# Minibinder mutations against a bacterial four-helix bundle protein

The binder covered a largely helical surface of its target, a bacterial four-helix bundle protein. Three stretches formed this surface: the N-terminal segment, a central loop with its flanking helix ends, and the arginine-rich C-terminal helix.

Target sequence: MSIQSYRELDAWKLGMELAEACYRLSQTFPTEHRYELTSQVRRAALSVPSNVAEGYGRRNRGEYLQFLGIARGSLRELETCLILAQRIEIGKGADEVLEKCDRVGRVLYGLEKSLTRSGT

Starting minibinder, 71 residues: SFEDFLDPEDREEFREEFRERLEAARRAESPSQRRFVFEVAQSEAFGLVWGKDNHFEALREFRREFEEALR

The two are predicted to dock like this:
Amino acid sequence: MSIQSYRELDAWKLGMELAEACYRLSQTFPTEHRYELTSQVRRAALSVPSNVAEGYGRRNRGEYLQFLGIARGSLRELETCLILAQRIEIGKGADEVLEKCDRVGRVLYGLEKSLTRSGT
Amino acid sequence: SFEDFLDPEDREEFREEFRERLEAARRAESPSQRRFVFEVAQSEAFGLVWGKDNHFEALREFRREFEEALR
Repeated sequence: MSIQSYRELDAWKLGMELAEACYRLSQTFPTEHRYELTSQVRRAALSVPSNVAEGYGRRNRGEYLQFLGIARGSLRELETCLILAQRIEIGKGADEVLEKCDRVGRVLYGLEKSLTRSGT
Repeated sequence: SFEDFLDPEDREEFREEFRERLEAARRAESPSQRRFVFEVAQSEAFGLVWGKDNHFEALREFRREFEEALR
């Protein structure tokens, strides 16, 4: 099976779209926030699809769920950063990105739910 | 059919979820919302066939069945 198969996963594709949106949004952050908030947004955003891909490559369902849990945790961290950006008035356009976070979260939930219901 | 790829204990719940996702897709107010419902449904389906040697064949069957039922 091709390693590129994780690229067909909706969680990965939407995660990549989210990461792109986060990079573009964070480019608008004021210079004084670049090394703190910008860096954290970009790291958390990339972590989401990265962990989806890493988990896909595992042979054990428990390991897959572990990496999906890390992806979900990174998504929550990202949401927190975006909400903070809004509260300190530097996150114009963050609502659109937060909507993408919600979509990724729902897709991740569906995958996690299905993986946990199987008896193996 | 897609459920032929599933362990027997997963088939009834899959049927219920498939019906629910199909109804949600039919009620979608935009092509974007409909695509998102499909993406959620497809992710759920993948979780049920993950680890099986033929999971890509299963996903192609899922896509075919969902699209056919939506028409």

The binder's second helix lay along the target's C-terminal helix, from Arg103 to Ser114, and reached across to target Leu9, Asp10 and Leu14. Its first helix met target Lys113 and Arg117, while the loop after its second helix and the start of its third covered the region around target Tyr56 and Tyr64.

All structures and changes in binding described here were computed, not measured. Mutations refer to the binder, and each candidate was made from, and compared with, the best design so far.

1. S32K put a lysine on the second helix, where serine had only grazed target Arg103. The mutation was expected to hurt binding and was dropped. Lys32 found no steady partner, and a positive charge beside an arginine was probably unwelcome.

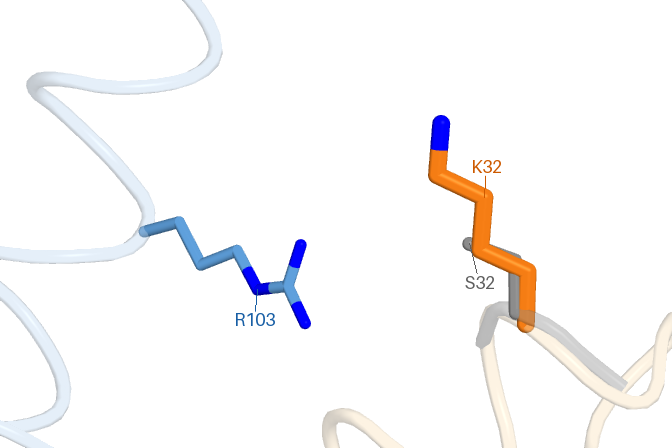
S32K beside target Arg103, with the old side chain in gray, the new one in orange and target residues in blue. In every panel, a dashed line is a polar contact in that particular model; the text counts only contacts that most of the models share.

2. E13F replaced a first-helix glutamate that lay against target Arg117 and formed a salt bridge with it. This was expected to help, and the candidate became the best design so far. Phe13 spread over target Lys113, Ser114 and Arg117. Lysine and arginine have long aliphatic stems, and covering them apparently outweighed losing the salt bridges from binder Glu13 and Glu17 to Arg117.

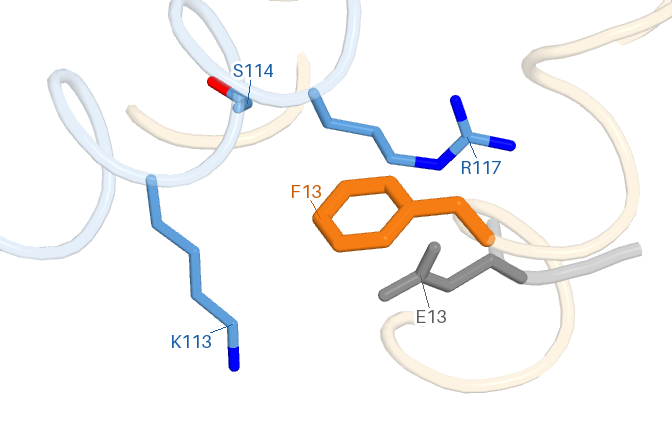
E13F with target Lys113, Ser114 and Arg117.

3. F13E+F36Y took that ring back off target Lys113, Ser114 and Arg117, and added a hydroxyl to Phe36, which rested on target Arg103 and Arg106. The pair was expected to hurt badly. Glu13 regained its salt bridge, and Tyr36 hydrogen-bonded to target Arg106 and the Asp102 backbone, but binder Phe46 left target Tyr64 and Leu111. The polar contacts seemingly did not repay the lost packing.

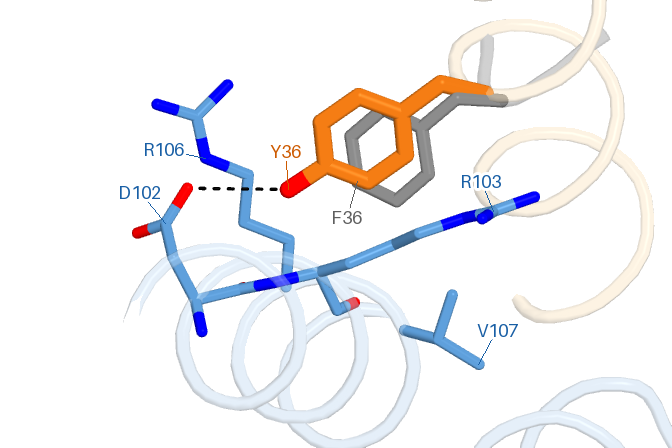
F36Y with target Asp102, Arg103, Arg106 and Val107.

4. W50V changed the loop tryptophan that nestled among target Tyr56, Arg59, Asn60, Arg61, Tyr64 and Leu115. Predicted binding fell sharply, so tryptophan stayed. Val50 reached only Tyr64, suggesting that a short, branched side chain could not span this broad patch.

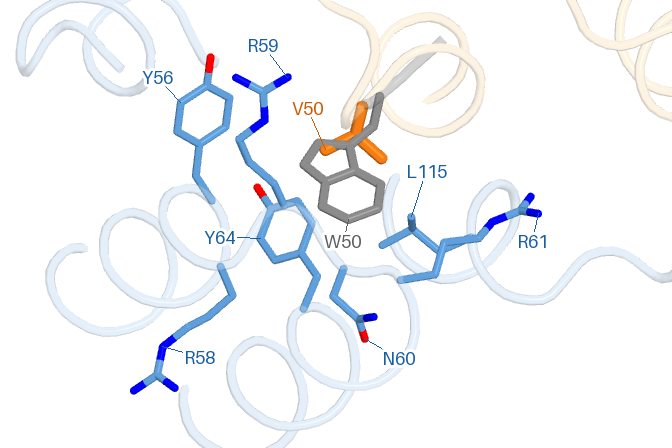
W50V with target Tyr56, Arg58 to Arg61, Tyr64 and Leu115.

5. F36L+E39K altered neighbouring turns of the second helix. Phe36 had leaned on target Arg103 and Arg106, while Glu39 touched target Asp10 and Leu14 and paired with Arg103. Together the mutations were expected to hurt severely. Leu36 kept only Arg103, and Lys39 only Asp10. Reversing the charge removed a repulsion from the aspartate but may have created one with the arginine, although this candidate alone could not apportion the blame.

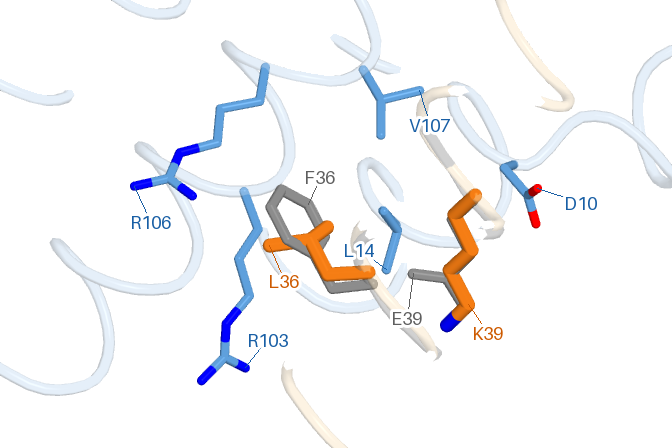
F36L+E39K with target Asp10, Leu14, Arg103, Arg106 and Val107.

6. F13Y+Q42L added a hydroxyl to the ring covering target Lys113, Ser114 and Arg117, and replaced the second-helix glutamine that hydrogen-bonded to target Asp10. A large loss of binding was expected. The complex could not be modelled reliably, leaving no new contacts to inspect. Leucine cannot make the glutamine's hydrogen bond, but either mutation might have been responsible.

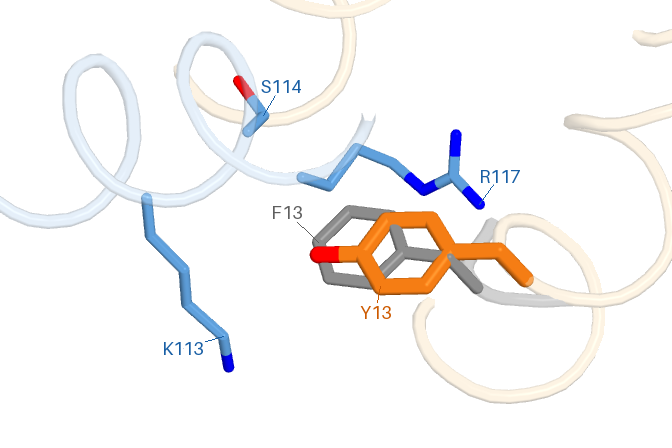
F13Y with target Lys113, Ser114 and Arg117.

7. W50F+F56W exchanged two aromatics: Trp50, against the target's central loop, Tyr56, Tyr64 and Leu115, and third-helix Phe56, against target Ser5 and Glu8. The exchange was expected to help, and both mutations were carried forward. Phe50 kept all the tryptophan's partners, while Trp56 added target Gln4, Leu9 and Tyr56, with a hydrogen bond to that tyrosine. The wider coverage plausibly offset losses elsewhere, including binder Glu39's salt bridge, though neither mutation was tested alone.

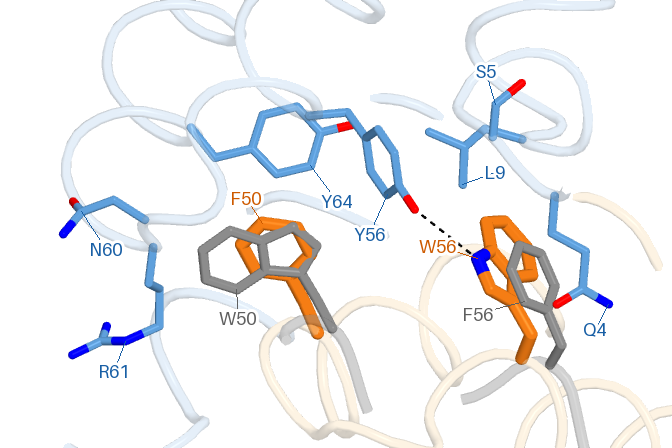
W50F+F56W with target Gln4, Ser5, Leu9, Tyr56, Asn60, Arg61 and Tyr64.

8. D10Q neutralized and lengthened the binder's own Asp10, a first-helix residue touching target Ser118. It was expected to hurt greatly, and no dependable binding arrangement emerged. The acid may have mattered for its attraction to nearby target Arg117, since the serine contact hardly explained so large an effect.

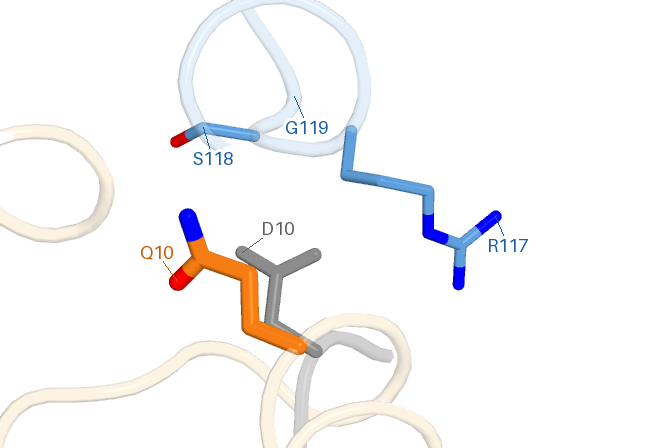
D10Q laid onto the earlier design's pose, with target Arg117, Ser118 and Gly119.

9. E39D shortened the glutamate that lay against target Leu14 and the like-charged target Asp10. Conservative as it looked, the mutation was expected to hurt badly. Asp39 remained beside the target's aspartate but no longer reached Leu14, so it probably kept the repulsion while giving up useful packing.

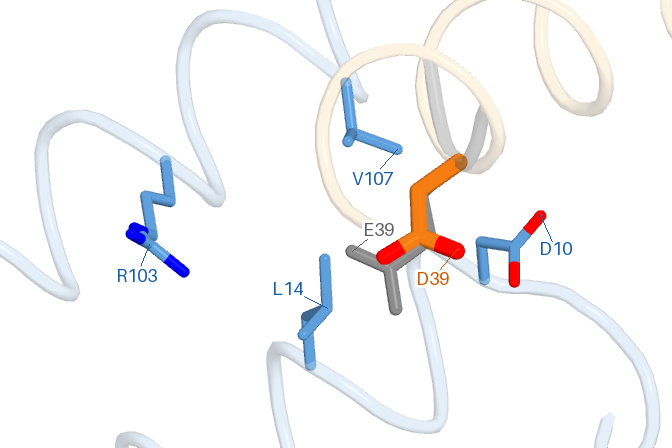
E39D with target Asp10, Leu14, Arg103 and Val107.

10. L48Y enlarged a leucine near the end of the second helix that rested on target Ser114. The prediction was that it would hurt. Tyr48 still touched Ser114 and gained a backbone hydrogen bond to target Ser118, but binder Phe13 lost target Lys113 and Ser114. The bulkier ring may have displaced its neighbour from their shared surface.

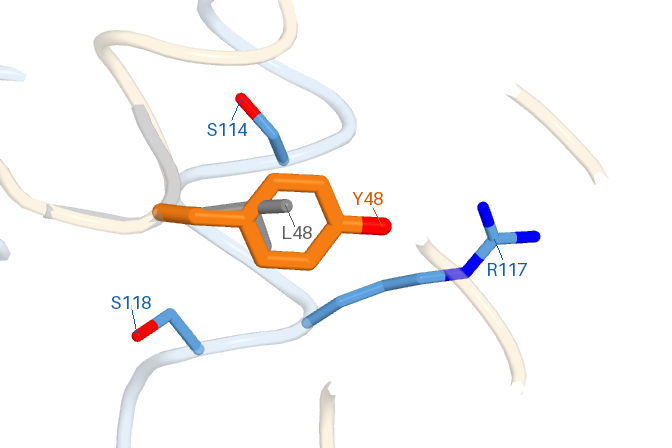
L48Y with target Ser114, Arg117 and Ser118.

11. F36L, this time alone, replaced the ring lying on target Arg103 and Arg106. It was expected to help and joined the best design so far. Leu36 held both arginines, and binder Asp10 now formed a salt bridge with target Arg117, although binder Arg21 came near the like charge of target Lys113. Perhaps the smaller side chain let the helices settle better. The result also pointed to E39K as the likely liability in candidate 5.

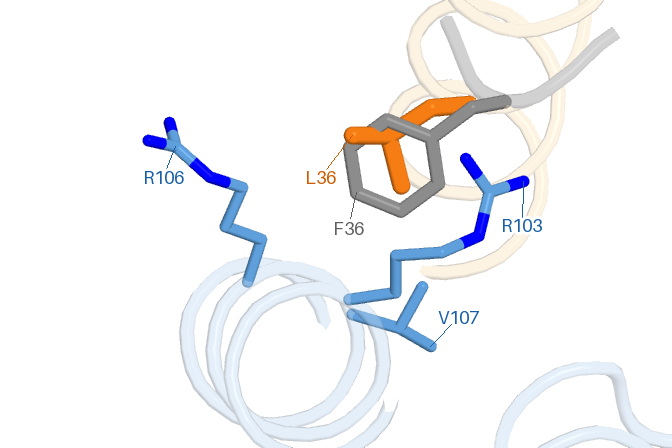
F36L with target Arg103, Arg106 and Val107.

12. F13M+F50M substituted methionine for two rings, one on target Lys113 and Ser114, the other across the central loop patch. This combination was expected to hurt, and both rings stayed. Met13 touched only target Arg117, and Met50 only target Tyr64 and Leu115. Flexible chains seemed to cover these surfaces less well than flat rings, though their separate costs were unknown.

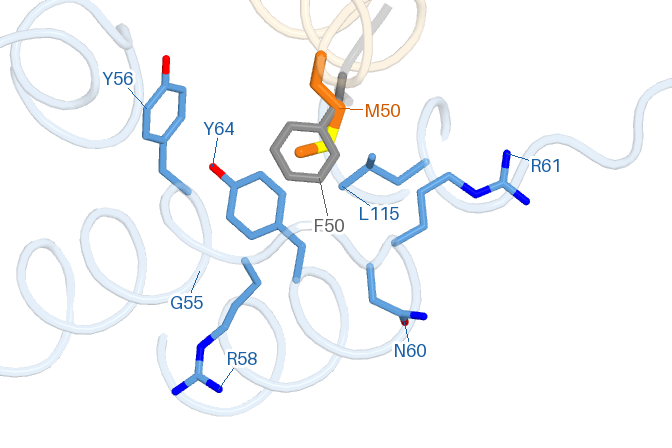
F50M with target Tyr56, Asn60, Arg61, Tyr64 and Leu115.

13. E44P+D53N changed second-helix Glu44, which sat over target Gly110 and made a backbone hydrogen bond to target Ser114, along with a loop aspartate that had no lasting target contact. The expected harm was large, and the binder could not be placed with confidence. Proline lacks the amide hydrogen that a helix needs, making it the likelier culprit, but D53N was not tested separately.

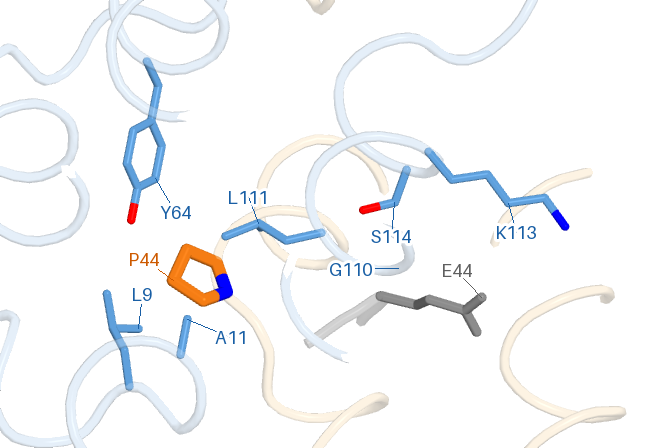
E44P laid onto the earlier design's pose, with target residues including Gly110, Leu111, Lys113 and Ser114.

14. E44N+F46Y put an amide at the position over target Gly110 and a hydroxyl on second-helix Phe46, which contacted target Leu9, Tyr56 and Leu111. The candidate was expected to make little difference and was not kept. Asn44 added a hydrogen bond to the Gly110 backbone and Tyr46 reached target Tyr64, while binder Phe50 lost target Tyr56. Gains and losses may have cancelled.

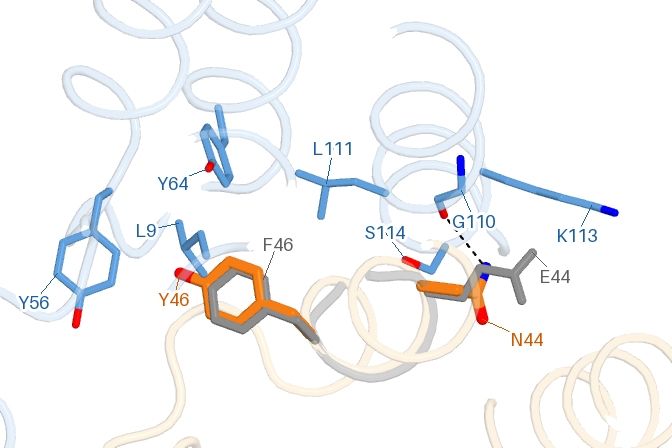
E44N+F46Y with target Leu9, Tyr56, Tyr64, Gly110, Leu111 and Ser114.

15. E39N+L48E removed one acid and introduced another. Glu39 had touched target Asp10 and Leu14 and was again paired with target Arg103, while Leu48 now lay on target Ser114 and Arg117. The mutations were expected to hurt severely. Glu48 gained hydrogen bonds to Ser114 and a salt bridge to Arg117, but Asn39 lost the Arg103 bridge, and binder Phe13 slipped off target Lys113 and Ser114. Either loss could have outweighed the new bonds.

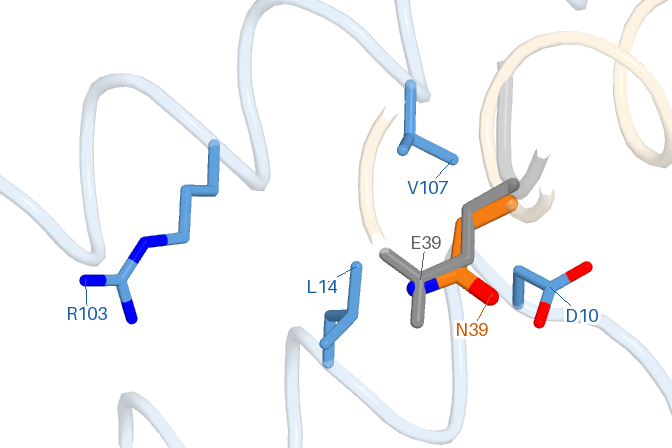
E39N with target Asp10, Leu14, Arg103 and Val107.

16. L48I moved the branch point of the side chain lying on target Ser114 and Arg117. It was expected neither to help nor to hurt appreciably, so leucine remained. Ile48 traded that packing for a backbone hydrogen bond to Arg117, suggesting some tolerance for an aliphatic residue of similar size.

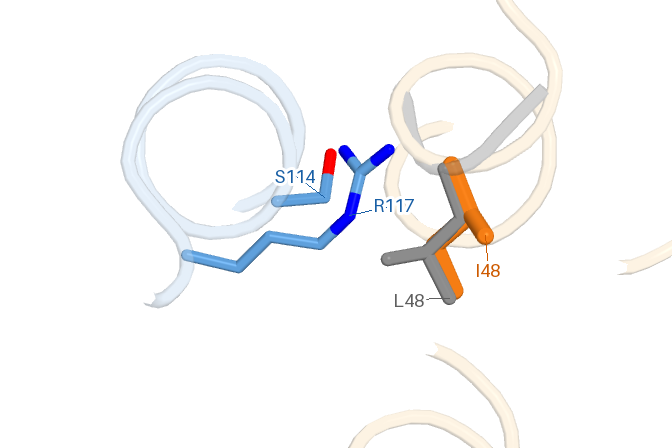
L48I with target Ser114 and Arg117.

17. F46Y, now by itself, modified the ring set against target Leu9, Tyr56 and Leu111. It was expected to hurt a great deal. Tyr46 again added target Tyr64, but binder Asp10 and Leu48 both lost hold of target Arg117. Accommodating a hydroxyl in this largely nonpolar site may have shifted the binder, a cost that E44N apparently offset in candidate 14.

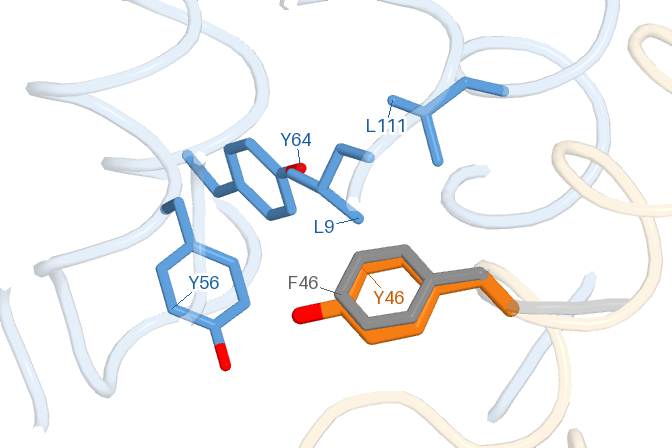
F46Y with target Leu9, Tyr56, Tyr64 and Leu111.

18. D10M+E17D changed two first-helix acids, Asp10 paired with target Arg117 and Glu17 with target Lys113. Binding was expected to suffer. Met10 still touched Arg117 but offered no charge, Asp17 had no stable partner, and binder Phe13, Phe46 and Leu48 each lost some packing. The missing salt bridges were a plausible cause, though their contributions could not be separated.

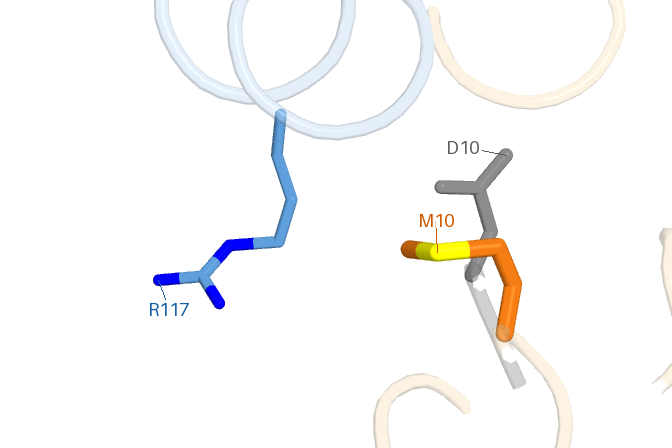
D10M with target Arg117.

19. E44D shortened the glutamate that covered target Gly110 and made a backbone hydrogen bond to target Ser114. This was expected to hurt heavily, and the modelled complex was too uncertain to interpret. Aspartate favours helices less than glutamate and holds its charge nearer the backbone. Because the similarly short asparagine was tolerated alongside F46Y, charge placement seemed a better explanation than length alone.

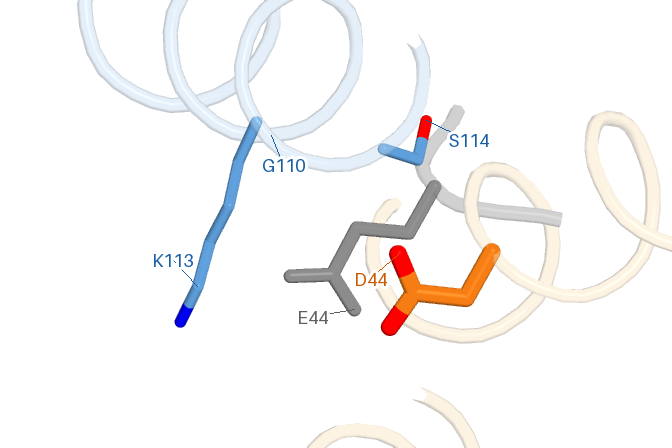
E44D laid onto the earlier design's pose, with target Gly110, Lys113 and Ser114.

The best design overall was candidate 11, carrying E13F+F36L+W50F+F56W. It was predicted to bind far better than the starting design, with a confidently modelled interface.

Final sequence: SFEDFLDPEDREFFREEFRERLEAARRAESPSQRRLVFEVAQSEAFGLVFGKDNHWEALREFRREFEEALR

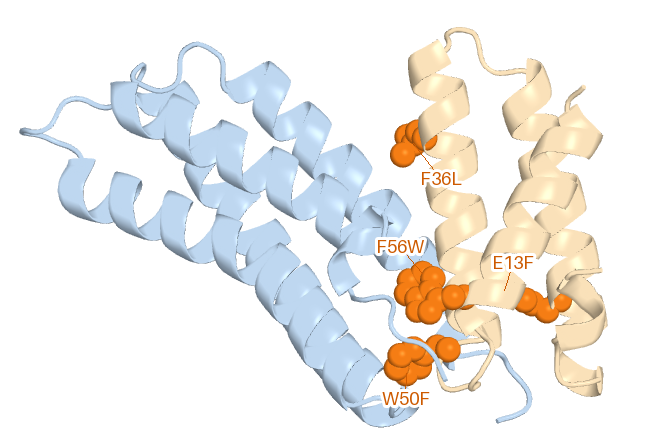
The whole final complex, with the target in pale blue, the binder in pale orange and side chains that differ from the start as orange spheres.

Against this target, the predictions favoured broad aromatic coverage: binder Phe13 over target Lys113 and Ser114, Phe46 against target Leu9, Tyr56 and Leu111, and the pairing of Phe50 on the target's central loop with Trp56 between its N-terminal segment and Tyr56. Aliphatic side chains suited two other binder positions, with leucine preferred at 36, against target Arg103 and Arg106, and leucine or isoleucine at 48.

Around that packing, the predictions favoured keeping acids that reached the target's basic residues: binder Asp10 for Arg117, Glu17 for Lys113 and Glu39 for Arg103. The best design also retained Glu44 over target Gly110 and the hydrogen bond from Gln42 to target Asp10. The predictions argued against a small side chain at binder position 50, methionines at both 13 and 50, lysine near target Arg103, aspartate at 39 or 44, tyrosine at 48 or on its own at 46, and probably proline within the second helix. New hydrogen bonds and salt bridges generally brought no predicted benefit when established packing was lost along the way.